A nanobody against an MmcQ/YjbR family protein

The target is an MmcQ/YjbR family DNA-binding protein from Agromyces seonyuensis.

Target sequence: MTMSAAEQFDLLADLLRADPDLDVDRRDSSLVVGERAFAHLDGTALVVLLPESRAVDLIDRDIAKPAAGDAPDGAHWVSIDDTSDWNELANEAHTFARGRLPGRES

Starting nanobody, numbered sequentially along the chain: QVQLVESGGGLVQAGGSLRLSCVVSGSLSSFRIPGWYRQAPGKQRELVAAIDGGGSTFYVDSVKGRFTISKDNAKKTVYLQMNSLKPEDTADYFCNLGRRRNDANEVWGQGTQVTVSS

Co-folded model of the target and the binder:
């Protein structure tokens, strides 16, 4: 049986929250770290926040699509339809968001 | 089988505007992420703006607020409205219709030159 996008998102959220060191919390269809949203489900696509250079690369390679939303300068929301890409890209977005938390900026 | 023709480039003074067009011989709606790219001398071709089938848009920060991408599926045309042009925008501009993830075949047109004088 093929899992729905909602079920795939539930599994992704559960896996991220199972590791307490990641400090991931879930708010409805959004995932946050340190109160900063880094991913959410929009219809059947995962929307993630990534640095501009990564967002450009993913769009150019047809892995991601543009997504709406306010983002900090140098960051962009992008939409990922293919659930096989969700784990990798959600972890990238988590790392990016975590690096912007106070006391973790490099 | 798919061909792209860019037009609308030219010489314009800083602060000016241009509207680029990309006419497609083929179904525009069958391509995933139409986009505009630019290539300055000695640099790699870089994405500037993209639009998906649902109309969601992407802009690199250097053009956000100044450039607007749009499409007209009936005319098989993708547009780039460029306002508040700067000398840094000088480049050859190319449209691309995106490729399916596993399709190595890319289609590029000849491009249209935009030159912004100070």
């Amino acid at each position: 049986m093929t899992m729905s996008a909602a079920e795939q998102f539930d599994l992704l959220a559960d896996l991220l929250r199972a590791d307490p060191d990641l400090d991931v919390d879930r708010r409805d269809s959004s995932l946050v770290v340190g109160e900063r949203a880094f991913a959410h489900l929009d219809g059947t696509a995962l929307v993630v926040l990534l640095p501009e250079s990564r967002a450009v690369d993913l769009i150019d390679r047809d892995i991601a699509k543009p997504a709406a939303g306010d983002a900090p300068d140098g960051a962009h929301w992008v939409s990922i339809d293919d659930t096989s890409d969700w784990n990798e890209l959600a972890n990238e977005a988590h790392t990016f968001a975590r690096g912007r938390l106070p006391g973790r900026e490099s | 089988q798919v061909q792209l023709v860019e037009s609308g480039g030219g010489l314009v003074q800083a602060g000016g505007s241009l509207r680029l067009s990309c006419v497609v011989s083929g179904s525009l709606s069958s391509f995933r992420i139409p986009g505009w790219y630019r290539q300055a001398p000695g640099k790699q071709r870089e994405l500037v703006a993209a639009i998906d089938g649902g109309g969601s848009t992407f802009y690199v920060d250097s053009v956000k607020g100044r450039f607007t991408i749009s499409k007209d599926n009936a005319k098989k045309t993708v547009y780039l409205q460029m306002n508040s042009l700067k000398p840094e925008d000088t480049a050859d501009y190319f449209c691309n219709l995106g490729r399916r993830r596993n399709d190595a075949n890319e289609v590029w047109g000849q491009g249209t030159q935009v030159t912004v004088s100070s």

All structures and effects on binding described here are computed predictions, not measurements.

The first round makes the mutation R32→Y in the binder's CDR1, where the arginine lies against target D62 and forms a salt bridge with it. Predicted binding is reduced, and the starting design remains the parent sequence. The variant has no reliable placement on the target, plausibly because tyrosine cannot supply the positive charge that pairs with the aspartate.

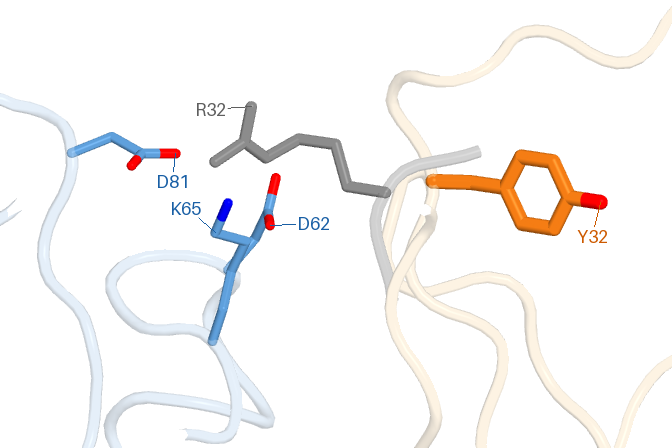
R32→Y near target D62, K65 and D81, with the old side chain in gray, the new one in orange and target residues in blue. In every panel, a dashed line is a polar contact in that particular model; the text counts only contacts that most of the models share.

Round 2 tests R101→L in CDR3. This arginine forms a salt bridge with target D85 and a backbone hydrogen bond with target D62. Computed binding goes down, so the arginine stays. No dependable complex emerges, and the likely cost is the ion pair, which leucine cannot make.

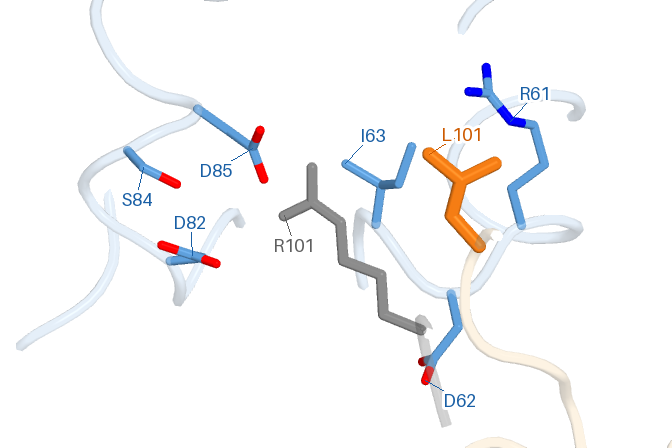
R101→L beside target D62, I63, D82 and D85.

In round 3, D52→R replaces a CDR2 aspartate that rests on target P66. The mutation is predicted to be damaging and is dropped. The binding geometry becomes uncertain, perhaps because a long cation fits poorly so near target K65.

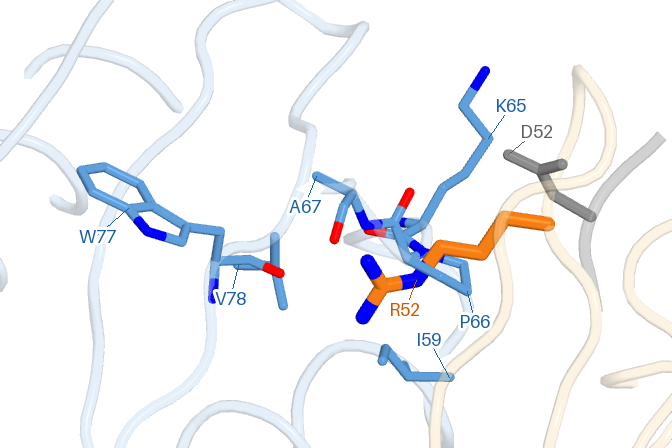
D52→R with target K65, P66 and A67.

Round 4 combines I33→T in CDR1 with G98→K in CDR3. The isoleucine touches target I59 and K65, while the glycine makes no lasting contact. The result is a large predicted gain, and the variant becomes the parent sequence. T33 now sits on target P66, and K98 reaches target D60 and D62, forming a salt bridge with the former. Adding a cation beside two carboxylates is an attractive explanation, though the smaller residue at position 33 may also contribute.

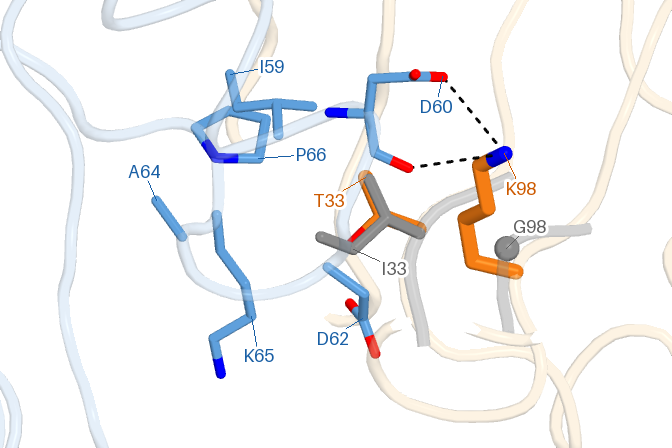
I33→T and G98→K among target I59, D60, D62, K65 and P66.

Round 5 pairs the reversal T33→I with D52→E. In the parent sequence both residues touch target P66, and D52 also meets target K65. This variant is expected to be a weaker binder and is set aside. The isoleucine contacts target I59, D62 and K65 in place of the proline, while the glutamate keeps the aspartate's partners. Smaller side chains may fit this loop better, but the two effects cannot be separated.

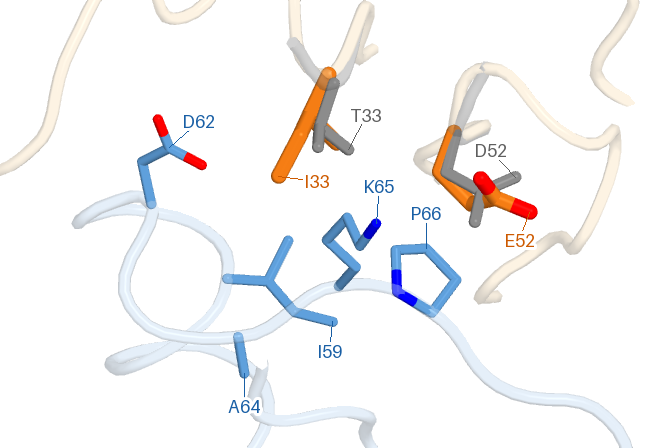
T33→I and D52→E near target I59, D62, K65 and P66.

Round 6 introduces F58→R and Y59→Q in CDR2. The phenylalanine is nestled among target A55, V56, I59, P66 and H76, whereas the tyrosine only grazes target E52 and H76. Predicted binding is sharply reduced, and neither mutation is kept. The variant finds no convincing position. Putting a charge into a largely nonpolar patch is the likelier cause, although Y59→Q is not tested alone.

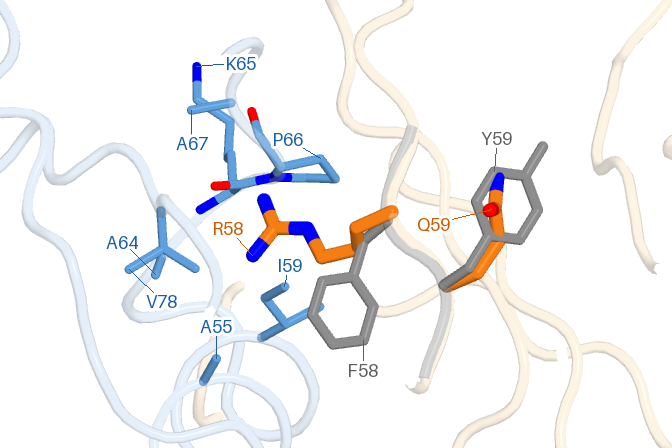
F58→R and Y59→Q with target A55, I59, P66 and V78.

Round 7 brings together R32→K and the CDR3 mutations R101→Y and N102→E. R32 pairs with target D62, while the other two have no steady partner in the current parent sequence. There is a predicted loss, and the set is discarded. Lysine preserves the salt bridge and the new CDR3 residues stay out of contact, so the contacts offer no explanation. A more negative CDR3 may simply suit this acidic surface less well.

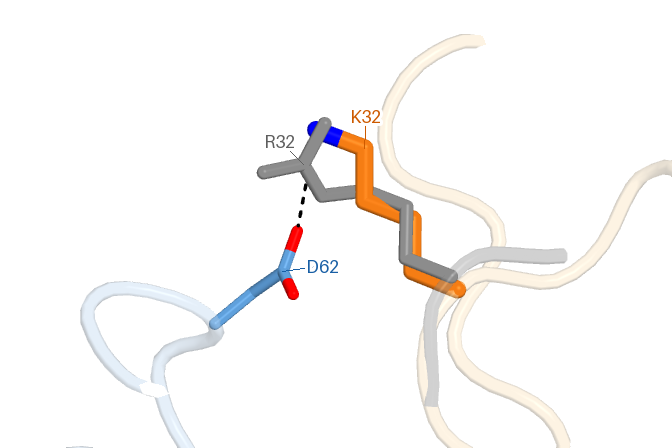
R32→K beside target D62.

In round 8, S56→D in CDR2 accompanies R101→F and N102→F. Only the serine has a regular contact, with target P66. Computed binding falls steeply, leaving the parent sequence as it is. No trustworthy complex is obtained. A carboxylate against a proline ring and the removal of a cation from CDR3 are both possible causes.

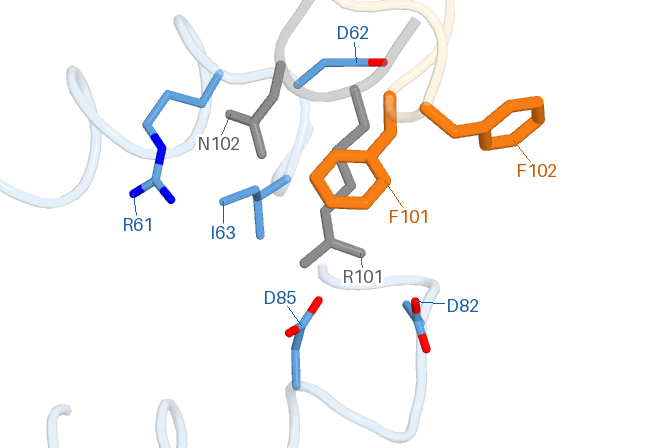
R101→F and N102→F near target D62, I63, D82 and D85.

Round 9 makes A50→R in CDR2, where the alanine just brushes target I59 and P66. The mutation is predicted to be highly damaging and is not retained. With no well-defined complex to inspect, the natural inference is that a bulky, charged side chain has no room beside these nonpolar residues.

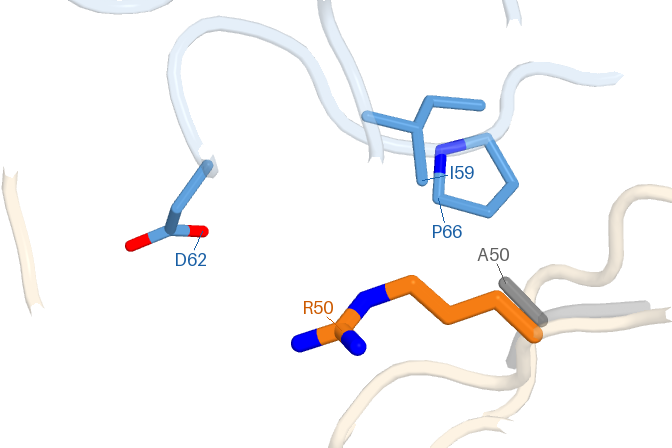
A50→R with target I59, D62 and P66.

Round 10 tests S56→I, replacing the serine that lies on target P66. Predicted binding is improved, and the variant becomes the parent sequence. The isoleucine covers both P66 and A67 of the target, and the binder's framework residue Y37 gains packing against target D60. A branched hydrocarbon probably buries more of this proline and alanine surface than a small hydroxyl side chain can.

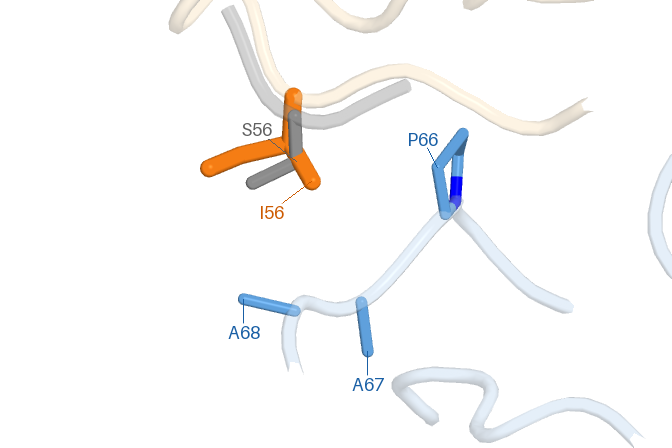
S56→I against target P66, A67 and A68.

Round 11 combines T33→P with I56→M. Both old residues touch target P66, and the isoleucine also touches target A67. The variant is expected to be a much weaker binder and is abandoned. Methionine extends as far as target A68, but P33 loses contact altogether. Proline may distort CDR1, or the flexible methionine may pack less firmly despite its longer reach.

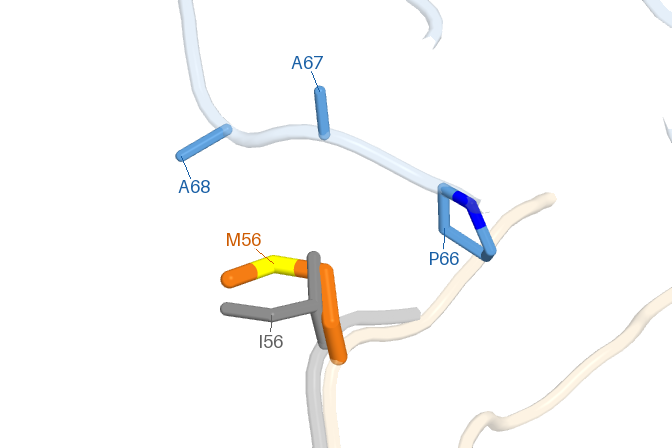
I56→M along target P66, A67 and A68.

In round 12, F58→S alone replaces the ring that contacts target A55, V56, I59, P66 and H76. A large predicted loss follows, so phenylalanine stays. The nanobody no longer docks in a definite way, presumably because serine is too small and polar to fill the patch.

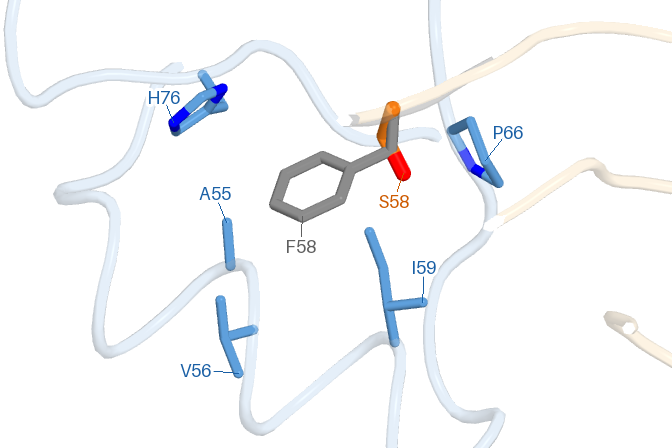
F58→S with target A55, V56, I59, P66 and H76.

Round 13 makes R101→N. In the present parent sequence, this arginine lies against target I63 and forms salt bridges with target D82 and D85. Computed binding goes down markedly, and the mutation is rejected. Asparagine makes no stable contact and the nanobody shifts, with its R100 taking over target D85 and its Y37 losing the packing on target D60. This suggests that the long cation at position 101 helps hold the binder in register.

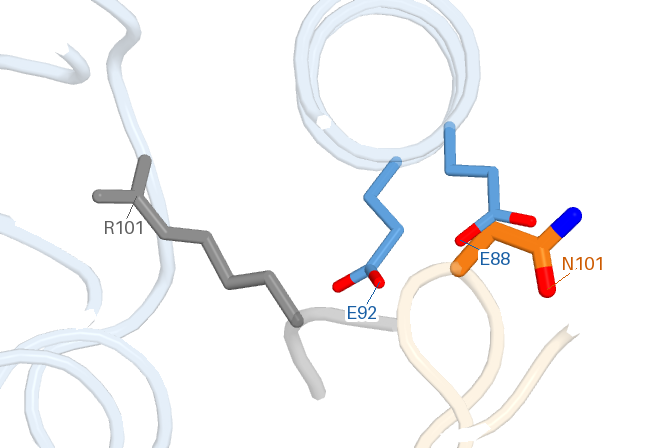
R101→N, with target E88 and E92 drawn.

Round 14 couples A50→P with R101→H, altering both the light contact with target I59 and P66 and the salt bridges to target D82 and D85. Predicted binding is greatly reduced, and the parent sequence is retained. The complex is poorly defined. Histidine is short and mostly uncharged, and proline could disturb the strand leading into CDR2, so either may be responsible.

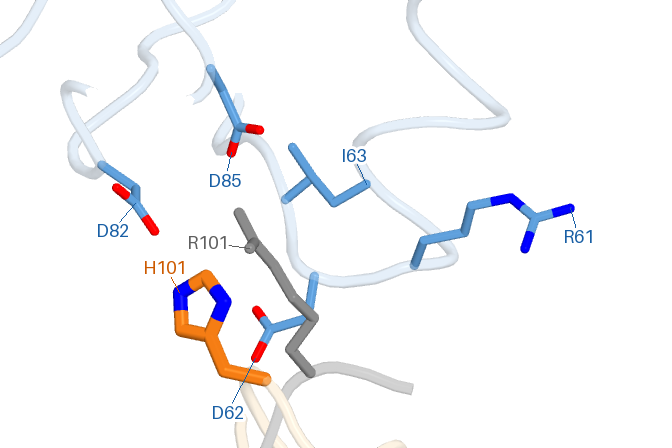
R101→H near target D62, I63, D82 and D85.

Round 15 introduces P34→M in CDR1 with R100→V and E106→Q in CDR3. R100 only skims target D62, and the other two have no persistent contact. The combination is predicted to be advantageous and becomes the parent sequence. M34 and V100 make no steady contact, while Q106 lightly touches target D60. The binder's R32 gains a salt bridge to target D81, and its K98 loses the one to target D60. Removing a negative charge near that aspartate may help, as may a change in loop shape, but no single mutation can be credited.

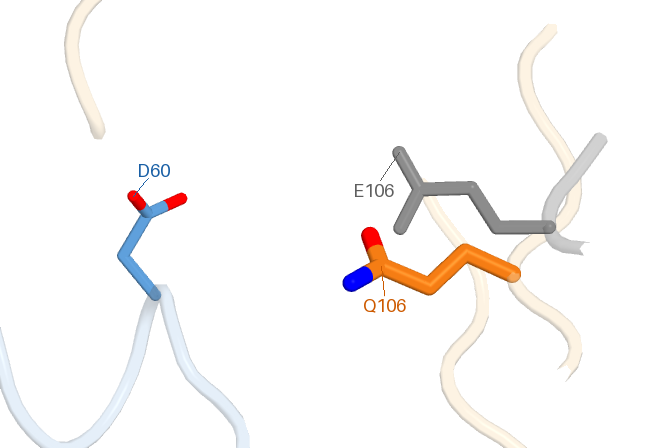
E106→Q beside target D60.

Round 16 tests F58→Y, adding a hydroxyl to the ring that sits among target A55, V56, I59, P66 and H76. Computed binding drops heavily, and phenylalanine is kept. The variant has no reliable placement. Together with the arginine and serine variants, this suggests a snug nonpolar site where even one added polar group is costly.

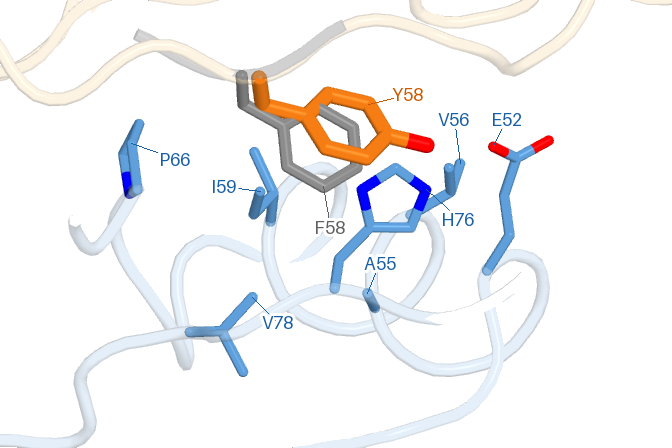
F58→Y among target E52, A55, V56, I59, P66, H76 and V78.

Round 17 combines L28→I in CDR1 with G53→S in CDR2, at positions with no consistent target contact. The pair is predicted to be very damaging and is not adopted. Neither new residue engages the target, yet the binder moves, separating its R32 from target D81 and its framework L47 from target I59. The cause is presumably indirect, perhaps a change in loop conformation.

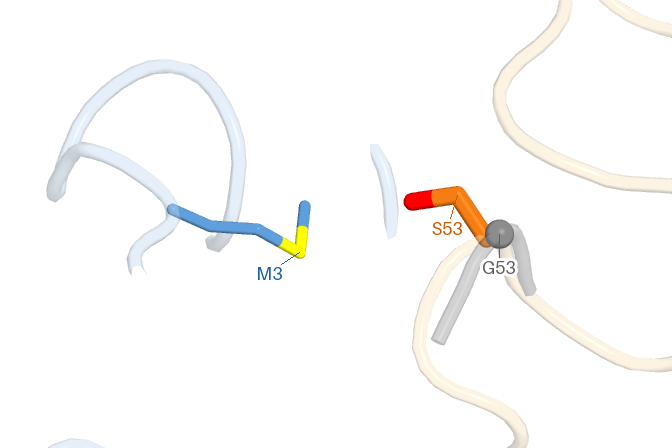
G53→S, with target M3 drawn.

The best design is the parent sequence from round 15, carrying I33→T, P34→M, S56→I, G98→K, R100→V and E106→Q. It has a confidently modelled interface and is expected to be a much stronger binder than the starting nanobody.

Final sequence: QVQLVESGGGLVQAGGSLRLSCVVSGSLSSFRTMGWYRQAPGKQRELVAAIDGGGITFYVDSVKGRFTISKDNAKKTVYLQMNSLKPEDTADYFCNLKRVRNDANQVWGQGTQVTVSS

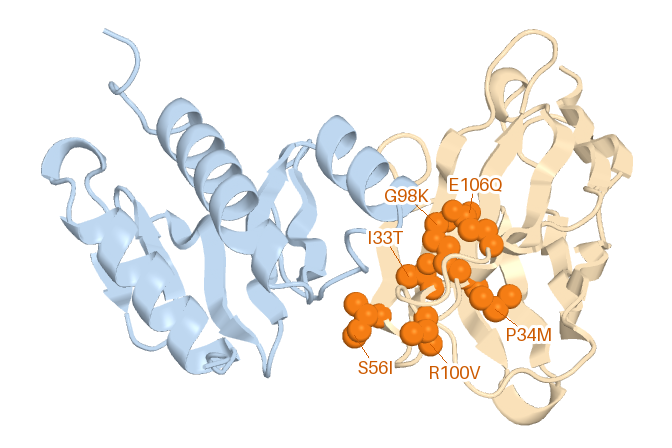
The final complex, with the target in pale blue, the binder in pale orange and side chains that differ from the start as orange spheres.

The predictions favor a binder that covers a nonpolar patch and sets cations against the neighboring aspartates. At the center, binder position 58 calls for phenylalanine against target A55, V56, I59, P66 and H76. Isoleucine at 56 extends the cover over target P66 and A67, with T33 and a small A50 alongside. The framework contributes through L47 on target V56 and I59, Y37 on target D60, V60 on target E52, and D61, which hydrogen bonds to target E52, G74 and H76, although none of these is varied.

On the acidic side, the favored binder residues are R32 for target D62 and D81, K98 beside target D60 and D62, and R101 by target D62 and I63. The salt bridges of R101 come and go between designs, but every variant that replaces it has lower predicted binding. The predictions argue against polar groups at binder position 58, arginine at 50 or 52, and loss of the charge at 32 or 101. They also counsel care with loop residues outside the interface, where mutations accompany both a predicted gain and a large predicted loss.